# A nanobody against an Actinomycetes polyketide cyclase

A helical leucine on the target, a polyketide cyclase from Actinomycetes, meets phenylalanine rings from both the framework and CDR2 of the starting nanobody.

Target sequence: MTSLTLRASGRASTELAWRRYADTRLWSSWSPQIRRVELGAGTHELRPGLTGRVVGPVGVSIRFEVESVDESAMTWAWRVHAGPITMRLRHAVHAEPDGSSTTLTIDGPAAVAVLYSLLAQLALHRLVRP

Starting nanobody: DVQLVESGGGLVQPGGSLRLSCAASGFKNPPYAMSWFRQAPGKEREFIGAIFGGLWDWSYADSEKGRFTISRDNSKNTLYLQMNSLRPEDTAVYYCAALKVRIPSLPAISLYWGQGTLVTVSS

Structure prediction before any mutation:
């Protein structure tokens, strides 16, 4: 198991960046590996205990559970399950003079975490782009 | 027999530049991706950027604002990190990583790390 951290900065406001995390309907707009999100219950907003699936472009489905959301600190954490692989993802949004930044910490098996960090960095850049 | 060897680290004054190299050997085929990470004392290993095998070059160190550039010489199988406008907070051990993907069986992803090269930015 390893822990890796990614960062991205951009000119999106902290409000916009947080909105892009908190509203699961927006995930496909900034994350190129997500085609849609399927939820068990009728809410599209992040909440602790929210479960669902992220569906990718070629039919790949990843189950998830949201562990925590702190709207005032603009942090949240979740677990994702791809077959036998589980990763924990911890996100934060930070204010910057000309926009916002975001961090992602990945906890998981080293090879998977490194591979995912390559894909995730692009998504984070898009998240903070205006 | 797969090896990644970083070089080019050292002591540099703030505002200076360094170019790090990562020579890859022992690969029968070019790795799927090569990347740079760094780790300052007491901190988690931080992703700097990567180059995918047959893809165009790109790199992002976050708020670096174009201070760092990743490039690759495929003829030498060598990854580079050009660091400009260095600051004391860039002091860290810099690691090269390579991902090898074998066809078809899923446990076919192999991760290789170099031993790292120390960069110290200090007056």
């Amino acid at each position: 198991m390893t822990s890796l951290t990614l960062r991205a900065s951009g000119r999106a406001s902290t409000e916009l960046a947080w909105r892009r995390y908190a509203d699961t309907r927006l995930w496909s707009s900034w994350s190129p590996q997500i085609r849609r999100v399927e939820l068990g219950a009728g809410t599209h907003e992040l909440r602790p205990g929210l479960t669902g699936r992220v569906v990718g472009p070629v039919g790949v489905s990843i189950r998830f559970e949201v562990e925590s959301v702190d709207e005032s600190a603009m942090t949240w954490a979740w677990r994702v399950h791809a077959g036998p692989i589980t990763m924990r993802l911890r996100h934060a949004v930070h204010a910057e003079p000309d926009g916002s930044s975001t961090t992602l910490t990945i906890d998981g098996p080293a090879a998977v975490a490194v591979l995912y960090s390559l894909l995730a960095q692009l998504a984070l850049h898009r998240l903070v782009r205006p | 027999d797969v090896q990644l060897v970083e070089s080019g680290g050292g002591l540099v004054q703030p505002g200076g530049s360094l170019r790090l190299s990562c020579a890859a050997s022992g690969f029968k085929n070019p790795p799927y991706a090569m990347s740079w990470f760094r780790q300052a004392p007491g901190k988690e290993r931080e992703f700097i950027g990567a180059i995918f095998g047959g893809l165009w070059d790109w790199s992002y160190a976050d708020s670096e604002k174009g201070r760092f550039t990743i490039s690759r010489d495929n003829s030498k199988n060598t990854l580079y990190l050009q660091m400009n406008s260095l600051r004391p907070e860039d002091t860290a051990v810099y690691y090269c990583a390579a991902l090898k993907v074998r066809i078809p069986s899923l446990p076919a992803i192999s991760l290789y790390w170099g031993q790292g090269t120390l960069v110290t930015v200090s007056s």

All structures and binding effects here are computed estimates that only experiments could confirm. Numbering runs sequentially along each chain rather than following an antibody scheme.

That leucine is target L118. Its helix also presents A110, A111, V114 and L115, while a nearby target strand forms backbone hydrogen bonds with the nanobody's framework. Every swap is made in the binder, on the best design so far, called the parent sequence.

## CDR3 at the start of the helix

What does L111M do, where the binder's leucine rests against target A110, A111 and V114? By the model, this design is far less likely to bind. No reliable placement emerges; perhaps flexible methionine fits this patch less snugly than leucine.

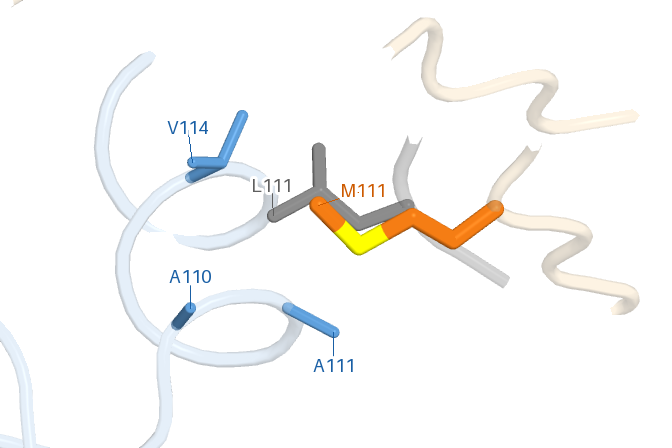
L111M is shown with the old side chain gray, the new one orange, and target A110, A111 and V114 blue. These views use one predicted model apiece and draw its polar contacts as dashes; a bond that most other predictions lack is treated as absent in the text.

How does L111Y fare, putting an aromatic ring at the same contact? Predicted binding becomes much less likely. The model cannot settle on a complex, and the ring may be too bulky so close to the helix.

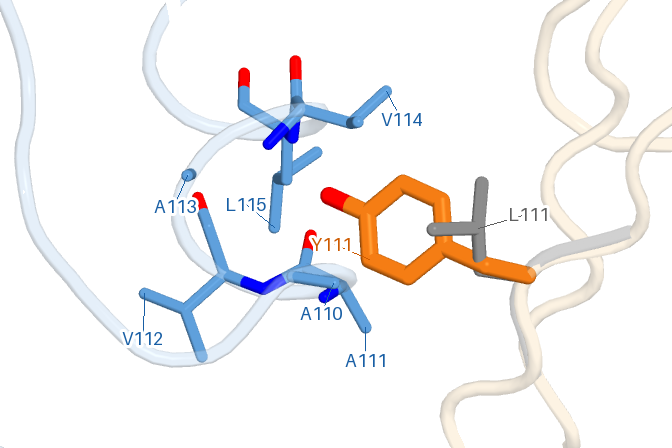
L111Y is laid onto the parent's pose beside target A110 through L115.

What about L111I, which offers that patch an isomer of leucine? It too is far less likely to bind, by the model, and has no dependable pose. Since isoleucine branches nearer the backbone, shape seems to matter as well as size. The parent sequence keeps L111.

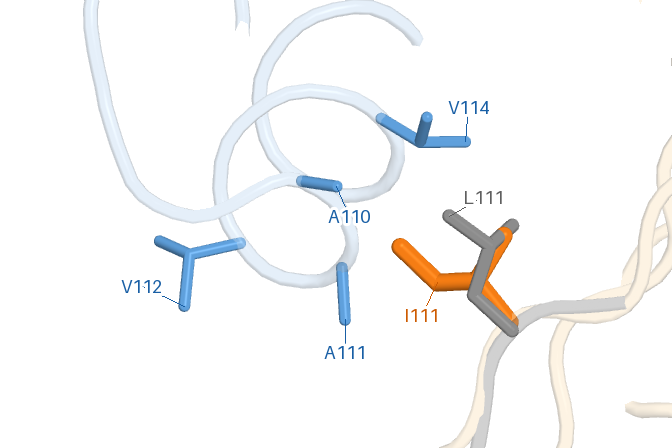
L111I is laid onto the parent's pose near target A110, A111, V112 and V114.

## CDR2 and CDR3 along the helix

What follows from F52Y, adding a hydroxyl to the CDR2 ring that touches target L118? The model finds this design more likely to bind, and it becomes the parent sequence. Y52 still meets L118, while binder A50 no longer does. Binder Y60 gains a hydrogen bond to the backbone of target Q121, which may outweigh a new approach of like charges, binder E44 and target D107.

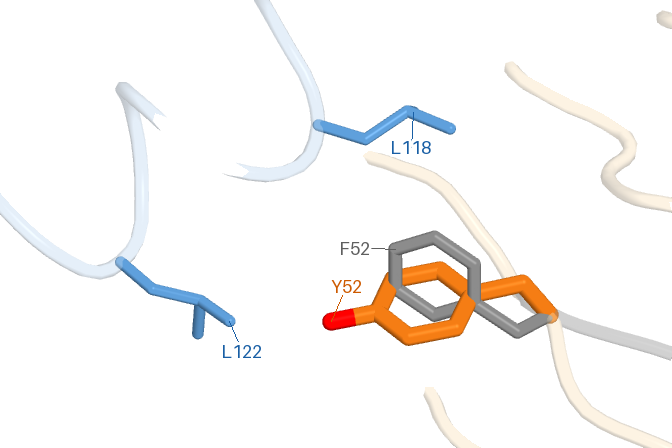
F52Y appears with target L118 and L122.

How does Y52F+S105G+P107I compare, changing the tyrosine on target L118 and two CDR3 residues without lasting target contacts? It is predicted to be less likely to bind, so the parent sequence stands. F52 touches target L118 and L119, while G105 and I107 find no steady partner. The Y60 bond to target Q121 disappears, as do some like-charge approaches. Reverting position 52 may contribute, but the swaps cannot be separated here.

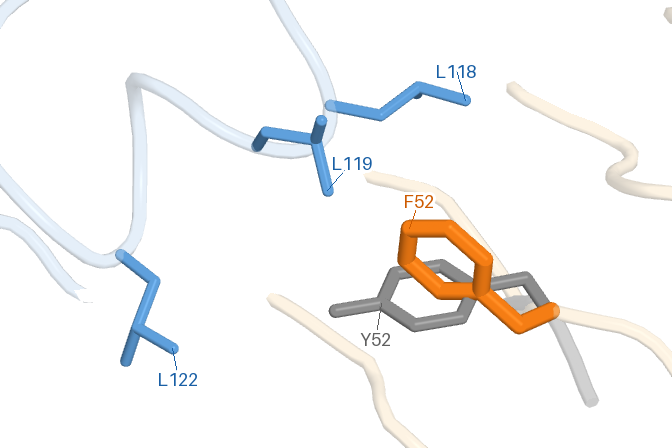
Y52F appears with target L118, L119 and L122.

What happens with L99Y, at a CDR3 leucine lying against target V114 and L115? Binding is far less likely, by the model, and L99 stays. No trustworthy complex is predicted, possibly because a large, polar-tipped ring suits this nonpolar spot poorly.

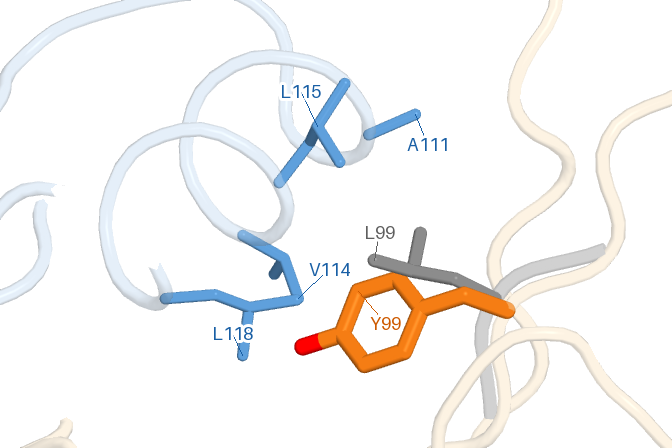
L99Y is laid onto the parent's pose beside target A111, V114, L115 and L118.

What does V101I+P107M+I109L do in CDR3, where V101 and P107 lack steady contacts and I109 only grazes target A111 and L115? This design is more likely to bind, by the model, and all three swaps carry forward. L109 sits against target A111, V112 and L115, M107 brushes target P84 and I85, and I101 just reaches L115. Fuller hydrophobic contact plausibly offsets the loss of binder Y60's hydrogen bonds to target Q121 and H125, though no single swap can take the credit.

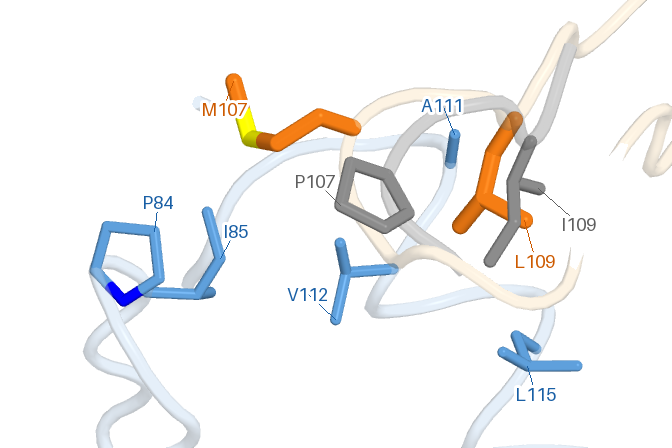
I109L and P107M appear with target P84, I85, A111, V112 and L115.

## CDR2 around target L118

How does Y52I fare, replacing the ring against target L118 with a branched aliphatic chain? The model rates it more likely to bind, and I52 joins the parent sequence. Isoleucine touches the same leucine. Its compact shape may nest there better, but the contacts alone do not explain the gain.

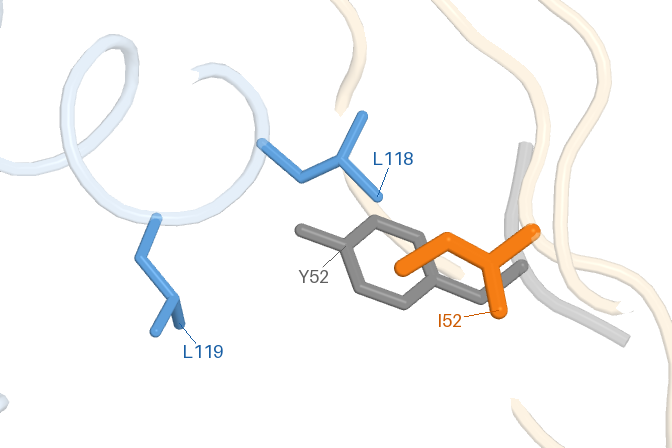
Y52I appears with target L118 and L119.

What comes of W58K, at a tryptophan that also leans on target L118? The design is about as likely to bind as before, by the model, and the parent sequence retains W58. Lysine makes no lasting target contact, suggesting that the tryptophan's contribution is dispensable.

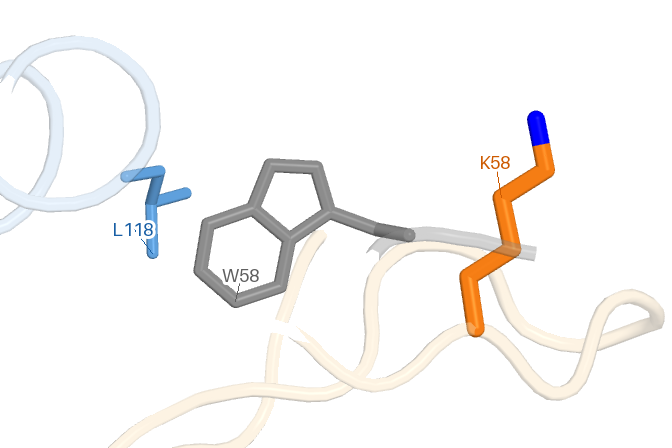
W58K appears with target L118.

## The loops across the hydrophobic face

What is the effect of L106I+M107W+L111W? In the parent's CDR3, L106 skims target A82, I85, V112 and L115, M107 rests on target I85, and L111 covers target A110, A111 and V114. The combination is predicted to be far less likely to bind and is dropped. It yields no reliable pose. Crowding by W111 would agree with the earlier swaps there, although either other change could contribute.

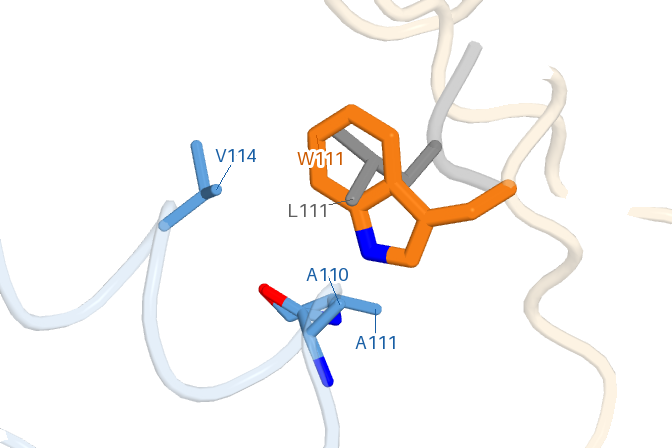
L111W appears with target A110, A111 and V114.

What does I52F do, restoring the original ring where isoleucine meets target L118? Modelled binding becomes less likely, so I52 remains. F52 still touches L118, and binder R38 now lies near target R7, both positive. Repulsion could play a part, but the earlier Y52F design lost that pairing and also fell behind, so the cause is unclear.

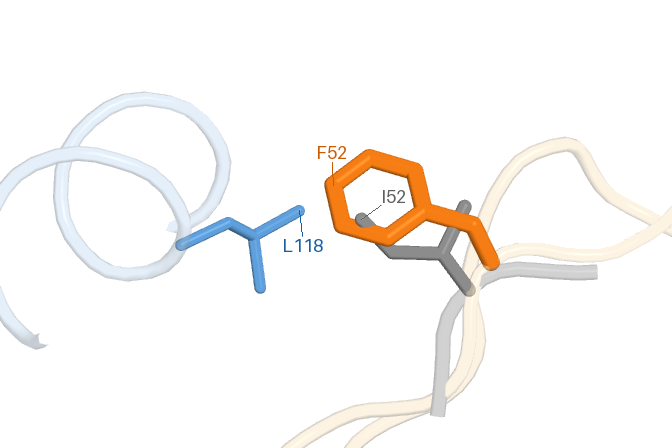
I52F appears with target L118.

## CDR3 around target A111 and L115

How does L109W fare, where leucine nestles against target A111, V112 and L115? The model makes it much less likely to bind. With no convincing complex to inspect, the likely explanation is that tryptophan is too large for the space.

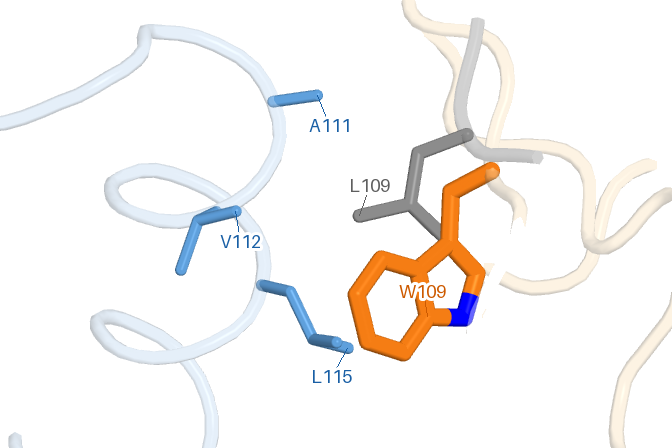
L109W appears with target A111, V112 and L115.

What about L109Y, presenting a single hydroxyl-bearing ring to those same residues? Again the design is far less likely to bind, by the model. Its placement is uncertain, and a flat, rigid ring may be unable to follow the surface as leucine does.

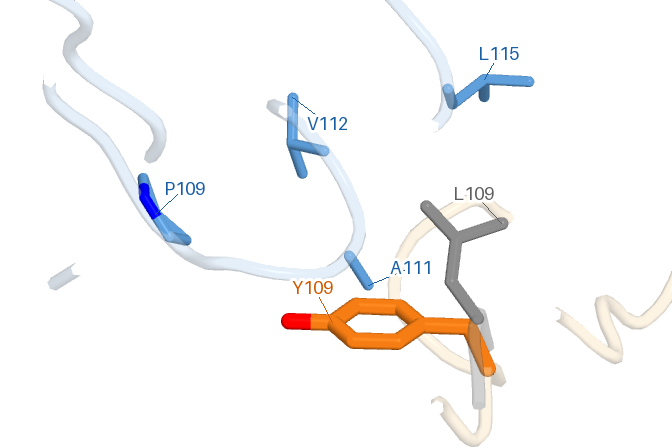
L109Y appears with target P109, A111, V112 and L115.

And L109F, which replaces that leucine with a wholly nonpolar ring? Predicted binding is far less likely here too, and L109 stays. This design does have a pose: F109 keeps target L115 but loses A111 and V112. New hydrogen bonds from binder E44 to target S3 and T5 do not compensate. Together, the aromatic swaps point to size and shape more than polarity.

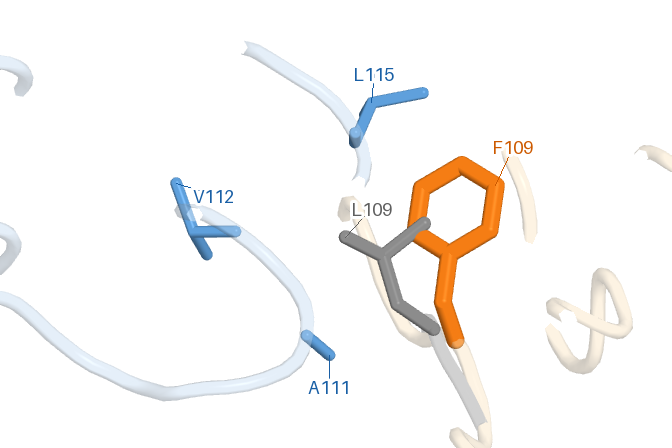
L109F appears with target A111, V112 and L115.

What happens with L99K, at a leucine now resting on target L115? By the model, the design is far less likely to bind, so the parent sequence is unchanged. No dependable arrangement appears. Lysine, like tyrosine before it, probably brings a longer side chain with a polar end into a hydrophobic contact.

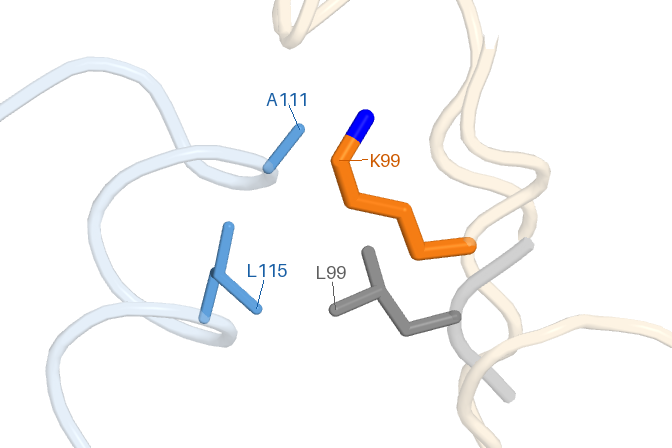
L99K appears with target A111 and L115.

How does L111Y behave in the current parent sequence, whose leucine still meets target A110, A111 and V114? It remains much less likely to bind, by the model, and is not kept. The pose is again unresolved, suggesting that the intervening swaps make no room for a ring.

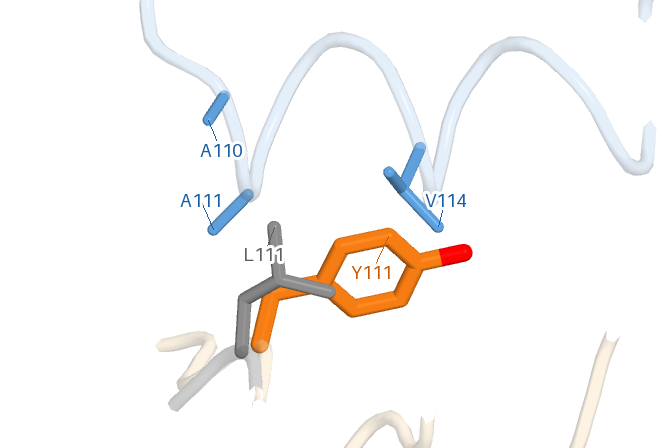
L111Y is laid onto the parent's pose beside target A110, A111 and V114.

## The whole interface

The best design carries F52I+V101I+P107M+I109L. By the model, it is far more likely to bind than the starting nanobody, and its interface is predicted with confidence.

Final nanobody: DVQLVESGGGLVQPGGSLRLSCAASGFKNPPYAMSWFRQAPGKEREFIGAIIGGLWDWSYADSEKGRFTISRDNSKNTLYLQMNSLRPEDTAVYYCAALKIRIPSLMALSLYWGQGTLVTVSS

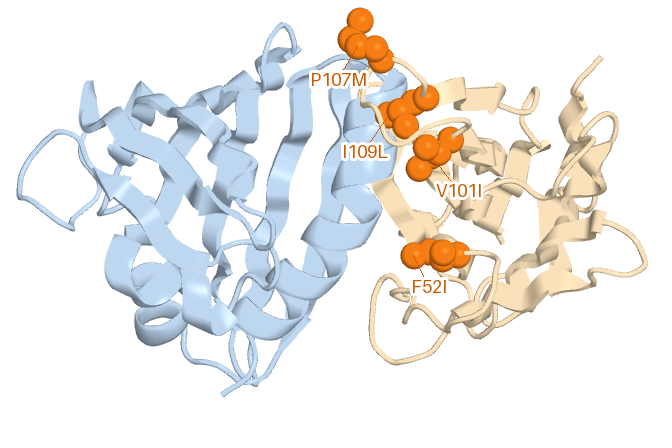
The final complex shows the target in pale blue and the binder in pale orange, with side chains that differ from the start as orange spheres.

The predictions favor aliphatic side chains of closely matched shape along the target helix. In CDR3, that means leucine at binder position 99 against target L115, at 109 against A111, V112 and L115, and at 111 against A110, A111 and V114. At binder position 52, facing target L118, they prefer isoleucine to tyrosine and tyrosine to phenylalanine. Binder I101 and M107, the latter on target I85, are supported only together with L109, while position 58 tolerates lysine.

The framework contacts are untested by swaps but persist in the model. Binder F37, F47 and W113 lie against the helix, R45 and F47 form backbone hydrogen bonds with target T5, and E44 and E46 form salt bridges with target R90 and R7, respectively.

The predictions favor avoiding aromatic rings at binder positions 109 and 111, tyrosine or lysine at 99, and even methionine or isoleucine at 111.